Researcher: The binder, an antibody Fv, covers a face of a bacterial cold shock domain-containing protein where beta strands display aromatic side chains, bordered by charged ones.

The target is: MAELKDGKIKWFDEKKGYGFIIDENDDLIFLHFSAVPTGEIKNLKSGTPVKFNSELDGEVLRAKDVTFN

The starting design is: VH: QVQLVQSGAEVKKPGSSVKVSCKASGGTSDYYIIGWVRQAPGQGLEWVGSVINSDGTANYARKFQGRVTITADKSSNIAYMELTSLRFEDTAVYYCARYFHYYDEEDGTTYVFGMLVWGQGTTVTVSS VL: QSALTQPPSASGSPGQSVTISCTGTYNDVDIIDSISWYQQHAGKVPKLMIFEAKVRFSGVPDRFSGSKSGNTASLTVSGLQAEDEADYYCSSYDDSTKKWVFGGGTKLTVL

Here is the predicted structure of the unmutated complex.
């Protein structure tokens, strides 16, 4: 069973609907608004701690199952 | 890890053509975009054009429209840039670069962020 | 000729901060929002440092920072070190045309 990863919101652009998480290894994880629970999008401030799963999509890791503490 | 390896240096006469290759290896995606950027001696970076490997769609800077053809061979993962009617001012190092991008398969949107992986460059010298 | 204007040079002493500007010639907020910054040491290939105006790529030291205001994006190098001496380019991607444009470049000298 894969353990959720820890990270922080690097930034999120509500107008464009995407942003990035930075994980514990300084890797960038692409964050599309669809991976965020409804109602949490406005809480995506830079530096906000999150837990997440990721998957490799081409050359970019993509966040999924994003949760907030 | 993606790597881009370009063909070797070329010396060409004015009015001739050059075709530079760019072999991509080490990636996990069948969808990627190869851009071409040149740099004349002592000058800045100049975008020439791009190609999407999966379907061969190409885009060109207006300056090169009509003289450049950029193609991709999906089966070999090699992109090509061919520049015709060469002039002395085409003397430059020609780079290929693979885009840093994200493709959303559900809505077909491609998000493009920059040029992340660069080839080593190919020096093209146009000399009489 | 470039749609993005950079100063041709910038300089600073070790430990200082230097800011390099990148100004669009049109009042187009989208062109500035999509700015990427590249570092190129002499004889080397360019390296992506910053994208989306302010996001550092993985492994880029946090003394490199990007910002934007109006039609101008800026790259700030704080705690200047000798190895920061390089050429710096801004670039923007126009999603509607699928085309890139580069600024003219800025030669950063560490005194």
């Amino acid at each position: 069973m894969a353990e959720l990863k820890d990270g922080k919101i690097k930034w999120f652009d509500e107008k464009k609907g995407y942003g990035f998480i930075i994980d514990e290894n300084d890797d960038l994880i692409f964050l599309h608004f669809s991976a965020v629970p409804t109602g949490e999008i406005k809480n995506l401030k830079s530096g906000t701690p999150v837990k997440f799963n990721s998957e490799l999509d081409g050359e970019v890791l993509r966040a999924k199952d994003v949760t907030f503490n | 890890q993606v790597q881009l390896v370009q063909s070797g240096a070329e010396v060409k006469k004015p009015g001739s053509s050059v075709k530079v290759s760019c072999k991509a290896s080490g990636g996990t995606s069948d969808y990627y975009i190869i851009g071409w950027v040149r740099q004349a001696p002592g000058q800045g970076l100049e975008w020439v054009g791009s190609v999407i490997n999966s379907d061969g769609t190409a885009n060109y800077a207006r300056k090169f429209q009509g003289r450049v053809t950029i193609t991709a061979d999906k089966s070999s993962n090699i992109a090509y840039m061919e520049l015709t009617s060469l002039r002395f001012e085409d003397t430059a190092v020609y780079y290929c670069a693979r885009y840093f991008h994200y493709y959303d398969e559900e809505d077909g949107t491609t998000y493009v962020f920059g040029m992340l992986v660069w080839g080593q460059g190919t020096t093209v010298t146009v000399s009489s | 000729q470039s749609a993005l204007t950079q100063p041709p040079s910038a300089s600073g002493s070790p430990g200082q901060s230097v800011t390099i500007s990148c100004t669009g010639t049109y009042n187009d907020v989208d062109i500035i929002d999509s700015i990427s910054w590249y570092q190129q040491h002499a004889g080397k290939v360019p390296k992506l440092m910053i994208f989306e105006a302010k996001v550092r790529f993985s492994g880029v030291p946090d003394r490199f920072s990007g910002s934007k205001s109006g039609n101008t994006a800026s790259l700030t190098v704080s705690g200047l070190q000798a190895e920061d001496e390089a050429d710096y380019y801004c670039s923007s991607y126009d999603d509607s045309t699928k085309k890139w444009v580069f600024g003219g470049g800025t030669k950063l000298t560490v005194l």

How do they meet?

Modeller: The structures and binding outcomes here are all predictions, with no measurements behind them. Numbering runs sequentially along each chain. Heavy-chain CDR-H3 covers target Tyr18, Phe20 and Phe30 and reaches Glu59 and Arg62, while light-chain CDR-L2 lies by target Lys10, Trp11 and Lys16. Each candidate is compared with the template, the best design so far.

Researcher: What does heavy-chain Phe113 to Tyr do in CDR-H3?

Modeller: It ranks far lower. Phe113 nestles against target Tyr18, Phe20 and Phe30, whereas the tyrosine candidate has no reliable binding pose. The added hydroxyl may lack room or a polar partner among those rings.

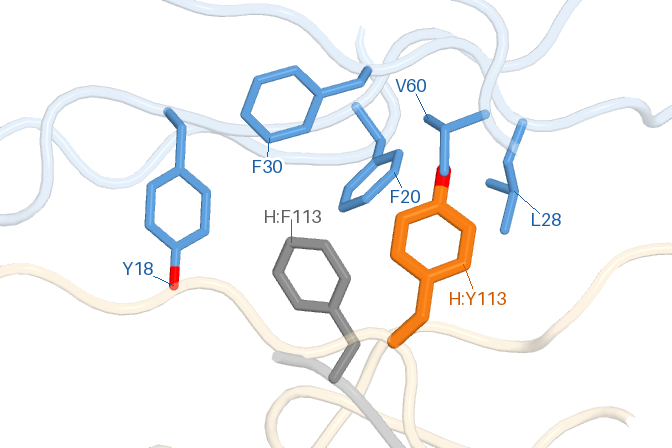
Heavy-chain Phe113 to Tyr overlaid on the template's pose near target Tyr18, Phe20 and Phe30, with the old side chain gray, the new orange and target residues blue. Only one of the repeated predictions is pictured each time, with dashes for its possible hydrogen bonds; a bond that most other predictions lack is treated as absent in the text.

Researcher: And heavy-chain Phe113 to Leu?

Modeller: This scores below the template. Leucine keeps target Tyr18 and Phe20 but loses Phe30, although heavy-chain Tyr111 gains target His32. A smaller hydrophobic group apparently cannot span the whole cluster.

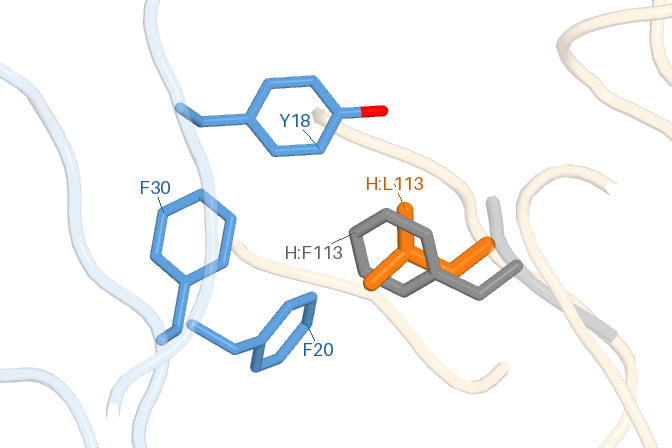
Heavy-chain Phe113 to Leu with target Tyr18, Phe20 and Phe30.

Researcher: What about light-chain Lys54 to Tyr with Arg56 to Gln, in CDR-L2?

Modeller: The pair ranks higher and becomes the template. Lys54 has no steady contact, while tyrosine rests against target Trp11. Arg56 puts a positive charge near target Lys10, while neutral glutamine hydrogen-bonds to it. Added packing and relieved repulsion could both contribute.

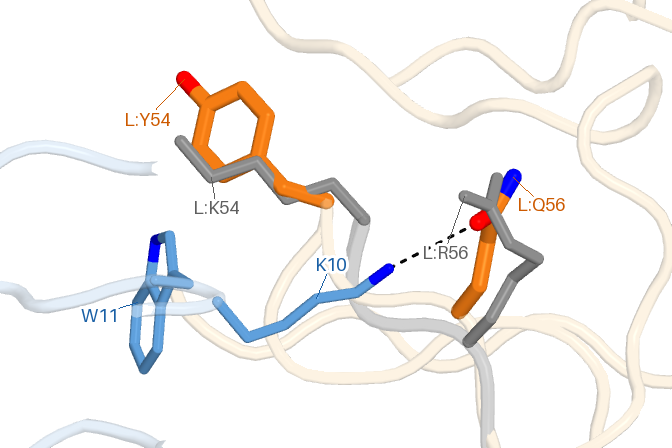
Light-chain Lys54 to Tyr and Arg56 to Gln with target Lys10 and Trp11.

Researcher: How does light-chain Tyr54 to Lys fare with Asp95 to Ser in CDR-L3?

Modeller: It ranks far worse, and its placement becomes uncertain. The ring against target Trp11 is removed, but Asp95 has no steady target contact to lose. This candidate cannot separate their effects.

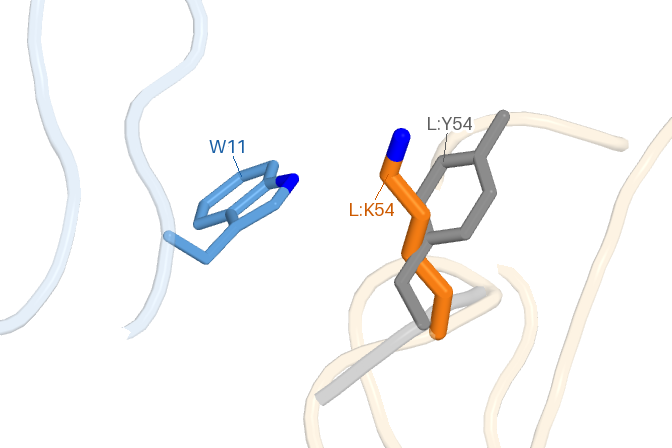
Light-chain Tyr54 to Lys overlaid on the template's pose beside target Trp11.

Researcher: Take heavy-chain Arg98 to Leu, in CDR-H3, with light-chain Gln56 to Tyr.

Modeller: That is a much poorer predicted binder, without a dependable pose. Leucine cannot make Arg98's salt bridge to target Glu59, and bulky tyrosine replaces the amide bonded to target Lys10. Either change could be responsible.

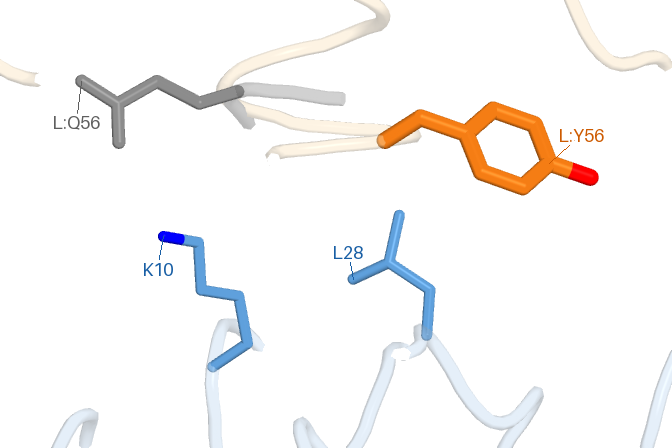
Light-chain Gln56 to Tyr overlaid on the template's pose near target Lys10 and Leu28.

Researcher: What happens with heavy-chain Thr28 to Met in CDR-H1?

Modeller: The candidate scores far below the template. Thr28 hydrogen-bonds to the backbone of target Gly58 and, through its own backbone, to target Glu59. Methionine is longer and has no hydroxyl, which may explain why no clear pose emerges.

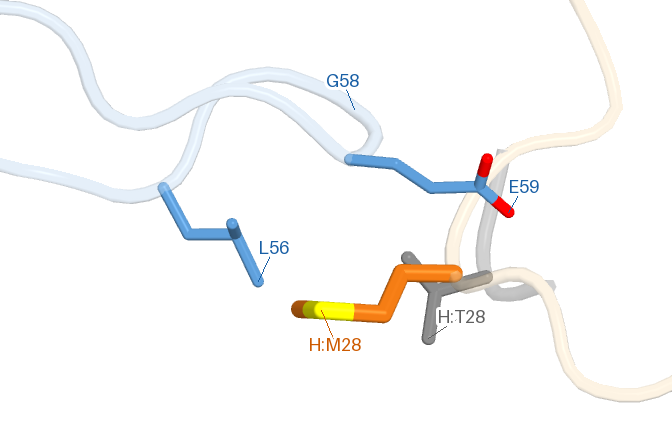
Heavy-chain Thr28 to Met overlaid on the template's pose near target Gly58 and Glu59.

Researcher: And heavy-chain Tyr32 to Arg in CDR-H1, with Phe100 to Trp in CDR-H3?

Modeller: Together they rank better and are carried forward. Position 32 has no steady contact either way. Tryptophan keeps target Phe20 and adds Leu28, plausibly through its broader ring. Salt bridges appear from heavy-chain Asp104 to target Arg62 and from light-chain Asp33 to target Lys16. Heavy-chain Glu105 no longer sits near like-charged target Asp57, though heavy-chain Thr28 loses its backbone bond to target Glu59. Neither substitution can take sole credit.

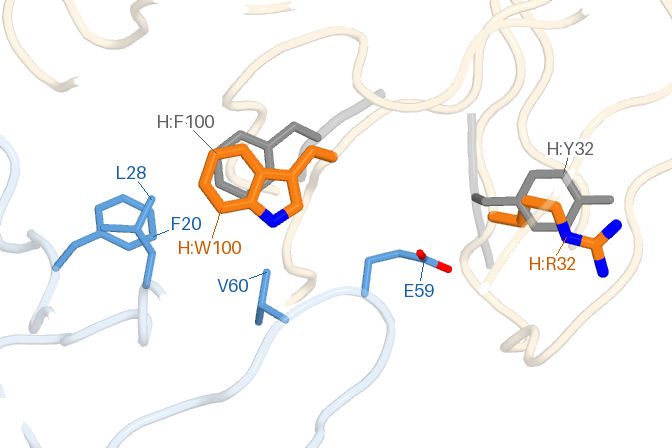
Heavy-chain Tyr32 to Arg and Phe100 to Trp with target Phe20, Leu28, Glu59 and Val60.

Researcher: What of heavy-chain Arg98 to Tyr with light-chain Ser58 to His, in CDR-L2?

Modeller: These are predicted to weaken binding greatly, and the pose is unresolved. The charge pairing with target Glu59 goes, as does the small hydroxyl bonded to target Asp26's backbone. Both Arg98 replacements accompany large drops, but each has a companion substitution.

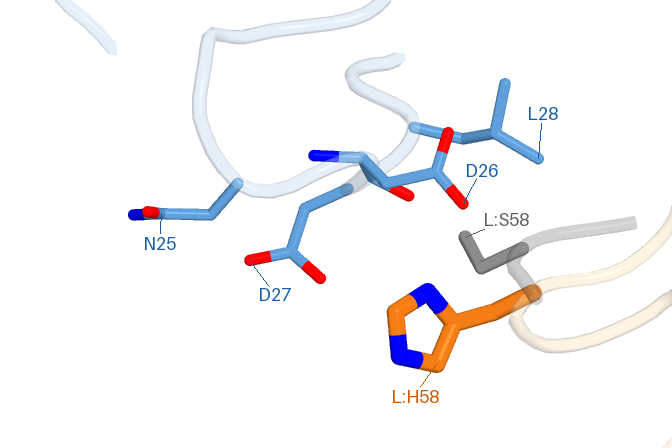
Light-chain Ser58 to His overlaid on the template's pose near target Asp26 and Leu28.

Researcher: How about heavy-chain Tyr99 to Leu, in CDR-H3, with light-chain Tyr54 to Phe?

Modeller: The ranking is about level, so the template stays. Before and after, position 99 only grazes target Glu59, and position 54 makes just light contact with target Trp11 here. Neither hydroxyl seems essential.

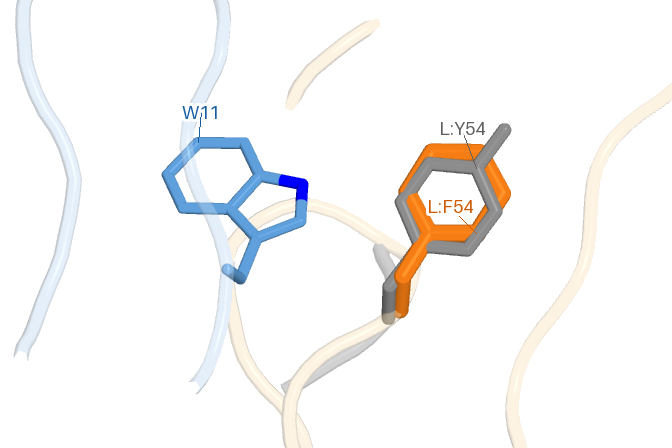
Light-chain Tyr54 to Phe beside target Trp11.

Researcher: And heavy-chain His101 to Gln in CDR-H3?

Modeller: It ranks much the same and is not kept. Histidine lies against target Glu59, while glutamine merely brushes target Val60. Heavy-chain Ser29 loses target Gly58, but light-chain Gln56 and Asp62 gain contacts with target Lys10, perhaps balancing the losses.

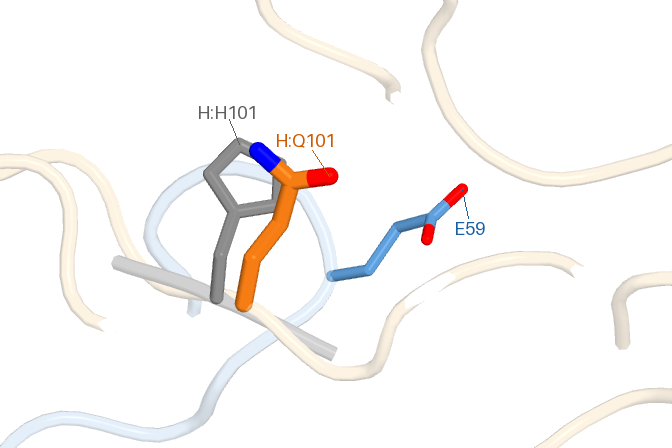
Heavy-chain His101 to Gln beside target Glu59.

Researcher: What comes of light-chain Glu52 to Pro with Ser58 to Gly, both in CDR-L2?

Modeller: The candidate ranks far lower. Glu52 forms a salt bridge with target Lys16, hydrogen-bonds to Tyr18 and lies against Tyr18 and Trp11. Proline retains only the Trp11 contact, and glycine gives up the bond to target Asp26. The salt bridges from heavy-chain Asp104 and light-chain Asp33 also vanish. Lost polar anchors and altered loop shape are both plausible causes.

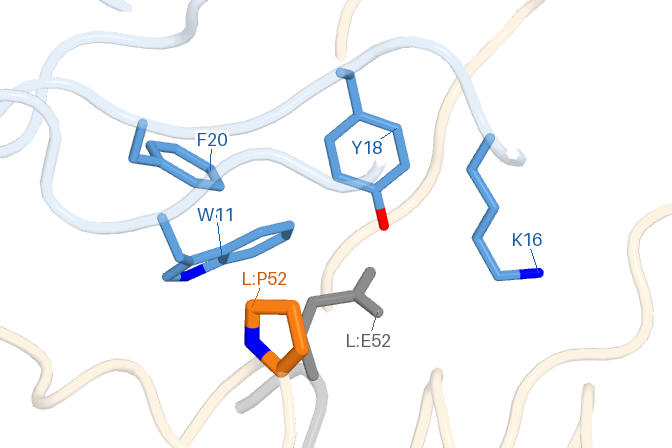
Light-chain Glu52 to Pro with target Trp11, Lys16, Tyr18 and Phe20.

Researcher: What does heavy-chain Asp104 to Phe do in CDR-H3?

Modeller: It scores above the template and replaces it. Aspartate's salt bridge to target Arg62 gives way to a ring lying against target His32 and Arg62, whose flat groups suit aromatic partners. Heavy-chain Glu106 takes over the bridge, so the loop seems to gain packing while keeping its charge pairing. Light-chain Asp62 also pairs with target Lys10, while heavy-chain Ser29 and Tyr102 lose some packing.

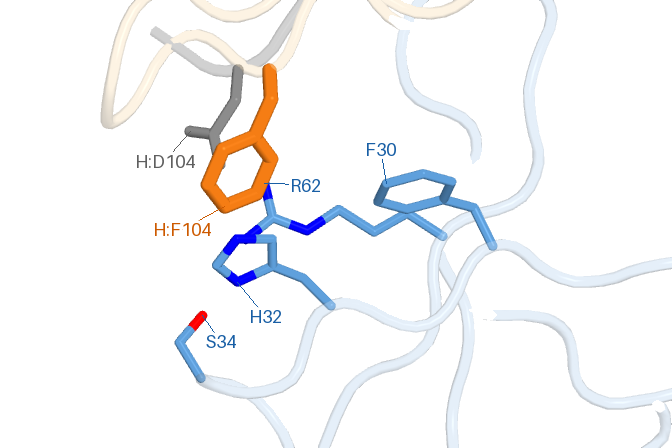
Heavy-chain Asp104 to Phe with target Phe30, His32, Ser34 and Arg62.

Researcher: Consider heavy-chain Phe113 to Leu with light-chain Tyr54 to Ser.

Modeller: This is a poorer predicted binder. Leucine again misses target Phe30, and small serine scarcely reaches target Trp11. New contacts from heavy-chain Arg32 to target Glu59 and heavy-chain Tyr111 to target His32 apparently cannot compensate. Leucine lowers the ranking alone on the starting design, so serine's share is unclear.

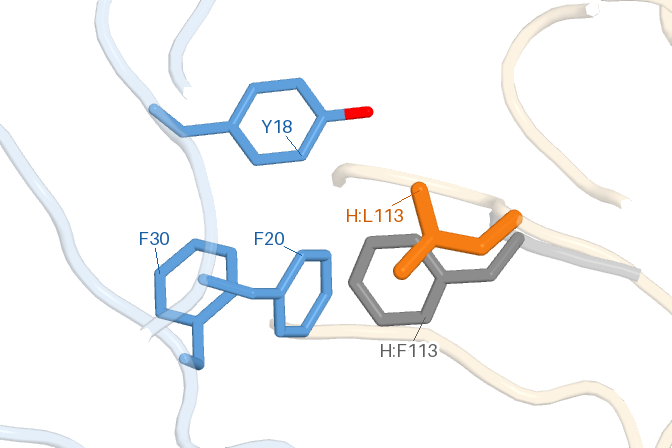
Heavy-chain Phe113 to Leu with target Tyr18, Phe20 and Phe30.

Researcher: And light-chain Tyr54 to Lys by itself?

Modeller: It ranks worse. Lysine makes only glancing contact with target Trp11, and the salt bridges from light-chain Asp33 and Asp62 to target Lys16 and Lys10 disappear. This isolates a preference for tyrosine, probably because a neutral ring suits a tryptophan flanked by positive charges.

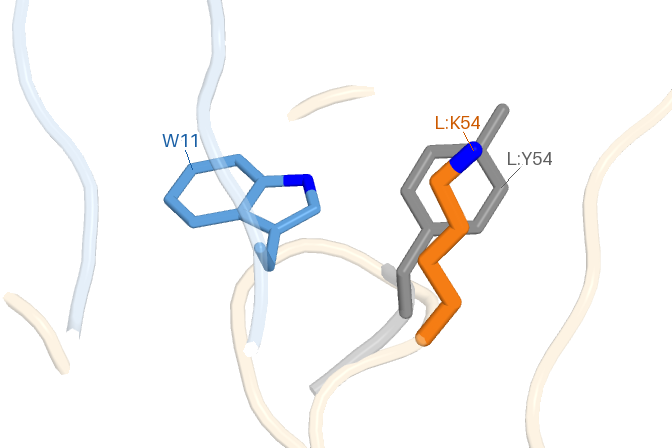
Light-chain Tyr54 to Lys beside target Trp11.

Researcher: How does heavy-chain Tyr102 to Phe fare in CDR-H3?

Modeller: It scores about even, leaving the template unchanged. The hydrogen bonds to target Asp57 and Arg62 go, but the ring still contacts target Phe30, Asp57 and Val60 and now lies against Arg62. The ring seems to matter more than its hydroxyl.

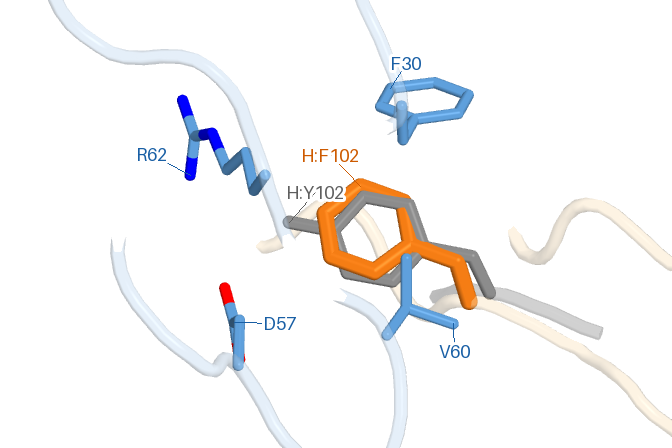
Heavy-chain Tyr102 to Phe with target Phe30, Asp57, Val60 and Arg62.

Researcher: What about heavy-chain Thr28 to Lys with Phe113 to Gln?

Modeller: They are predicted to weaken binding sharply. Position 28 now only skims target Glu59 with either side chain. Polar glutamine loses target Tyr18 and Phe30 and hardly meets Phe20, despite some new contacts elsewhere. That loss is the likelier cause, though it is not isolated.

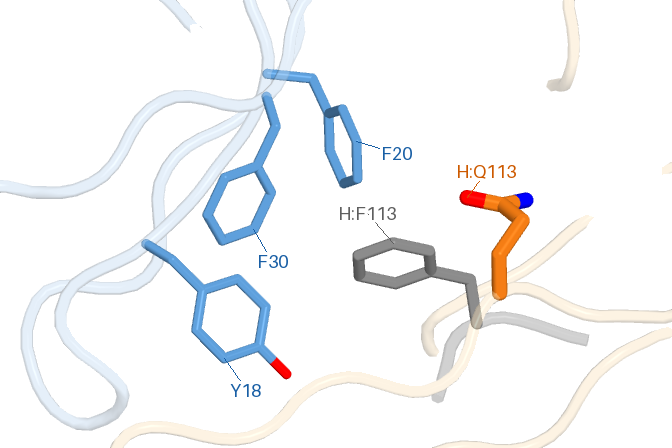
Heavy-chain Phe113 to Gln with target Tyr18, Phe20 and Phe30.

Researcher: Which design ranks highest overall?

Modeller: The one carrying heavy-chain Tyr32 to Arg, Phe100 to Trp and Asp104 to Phe, with light-chain Lys54 to Tyr and Arg56 to Gln. It ranks far above the start, and its interface is confidently predicted.

Its sequence is: VH: QVQLVQSGAEVKKPGSSVKVSCKASGGTSDYRIIGWVRQAPGQGLEWVGSVINSDGTANYARKFQGRVTITADKSSNIAYMELTSLRFEDTAVYYCARYWHYYFEEDGTTYVFGMLVWGQGTTVTVSS VL: QSALTQPPSASGSPGQSVTISCTGTYNDVDIIDSISWYQQHAGKVPKLMIFEAYVQFSGVPDRFSGSKSGNTASLTVSGLQAEDEADYYCSSYDDSTKKWVFGGGTKLTVL

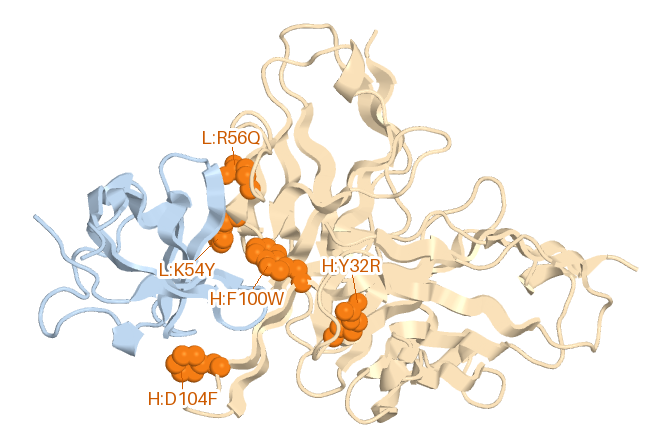
The final complex, with the target pale blue, the binder pale orange and side chains that differ from the start as orange spheres.

Researcher: So what does this target want from a binder?

Modeller: The predictions favor aromatic coverage of target Tyr18, Phe20 and Phe30, supplied by heavy-chain Trp100, Tyr111 and Phe113, Tyr or Phe at heavy-chain 102, and light-chain Phe51. They also favor rings at heavy-chain 104, against target His32 and Arg62, and light-chain 54, beside target Trp11.

Around the rim, the preferred design matches charges: heavy-chain Arg98 with target Glu59, heavy-chain Glu106 with target Arg62, light-chain Glu52 and Asp33 with target Lys16, and light-chain Asp62 with target Lys10. Light-chain Gln56 and Ser58 add neutral hydrogen bonds to target Lys10 and Asp26.

The predictions argue against smaller or more polar replacements for heavy-chain Phe113, methionine at heavy-chain 28 and lysine at light-chain 54. On evidence from paired substitutions only, they also discourage a positive charge at light-chain 56 and removing the polar anchors at heavy-chain 98 or light-chain 52 and 58.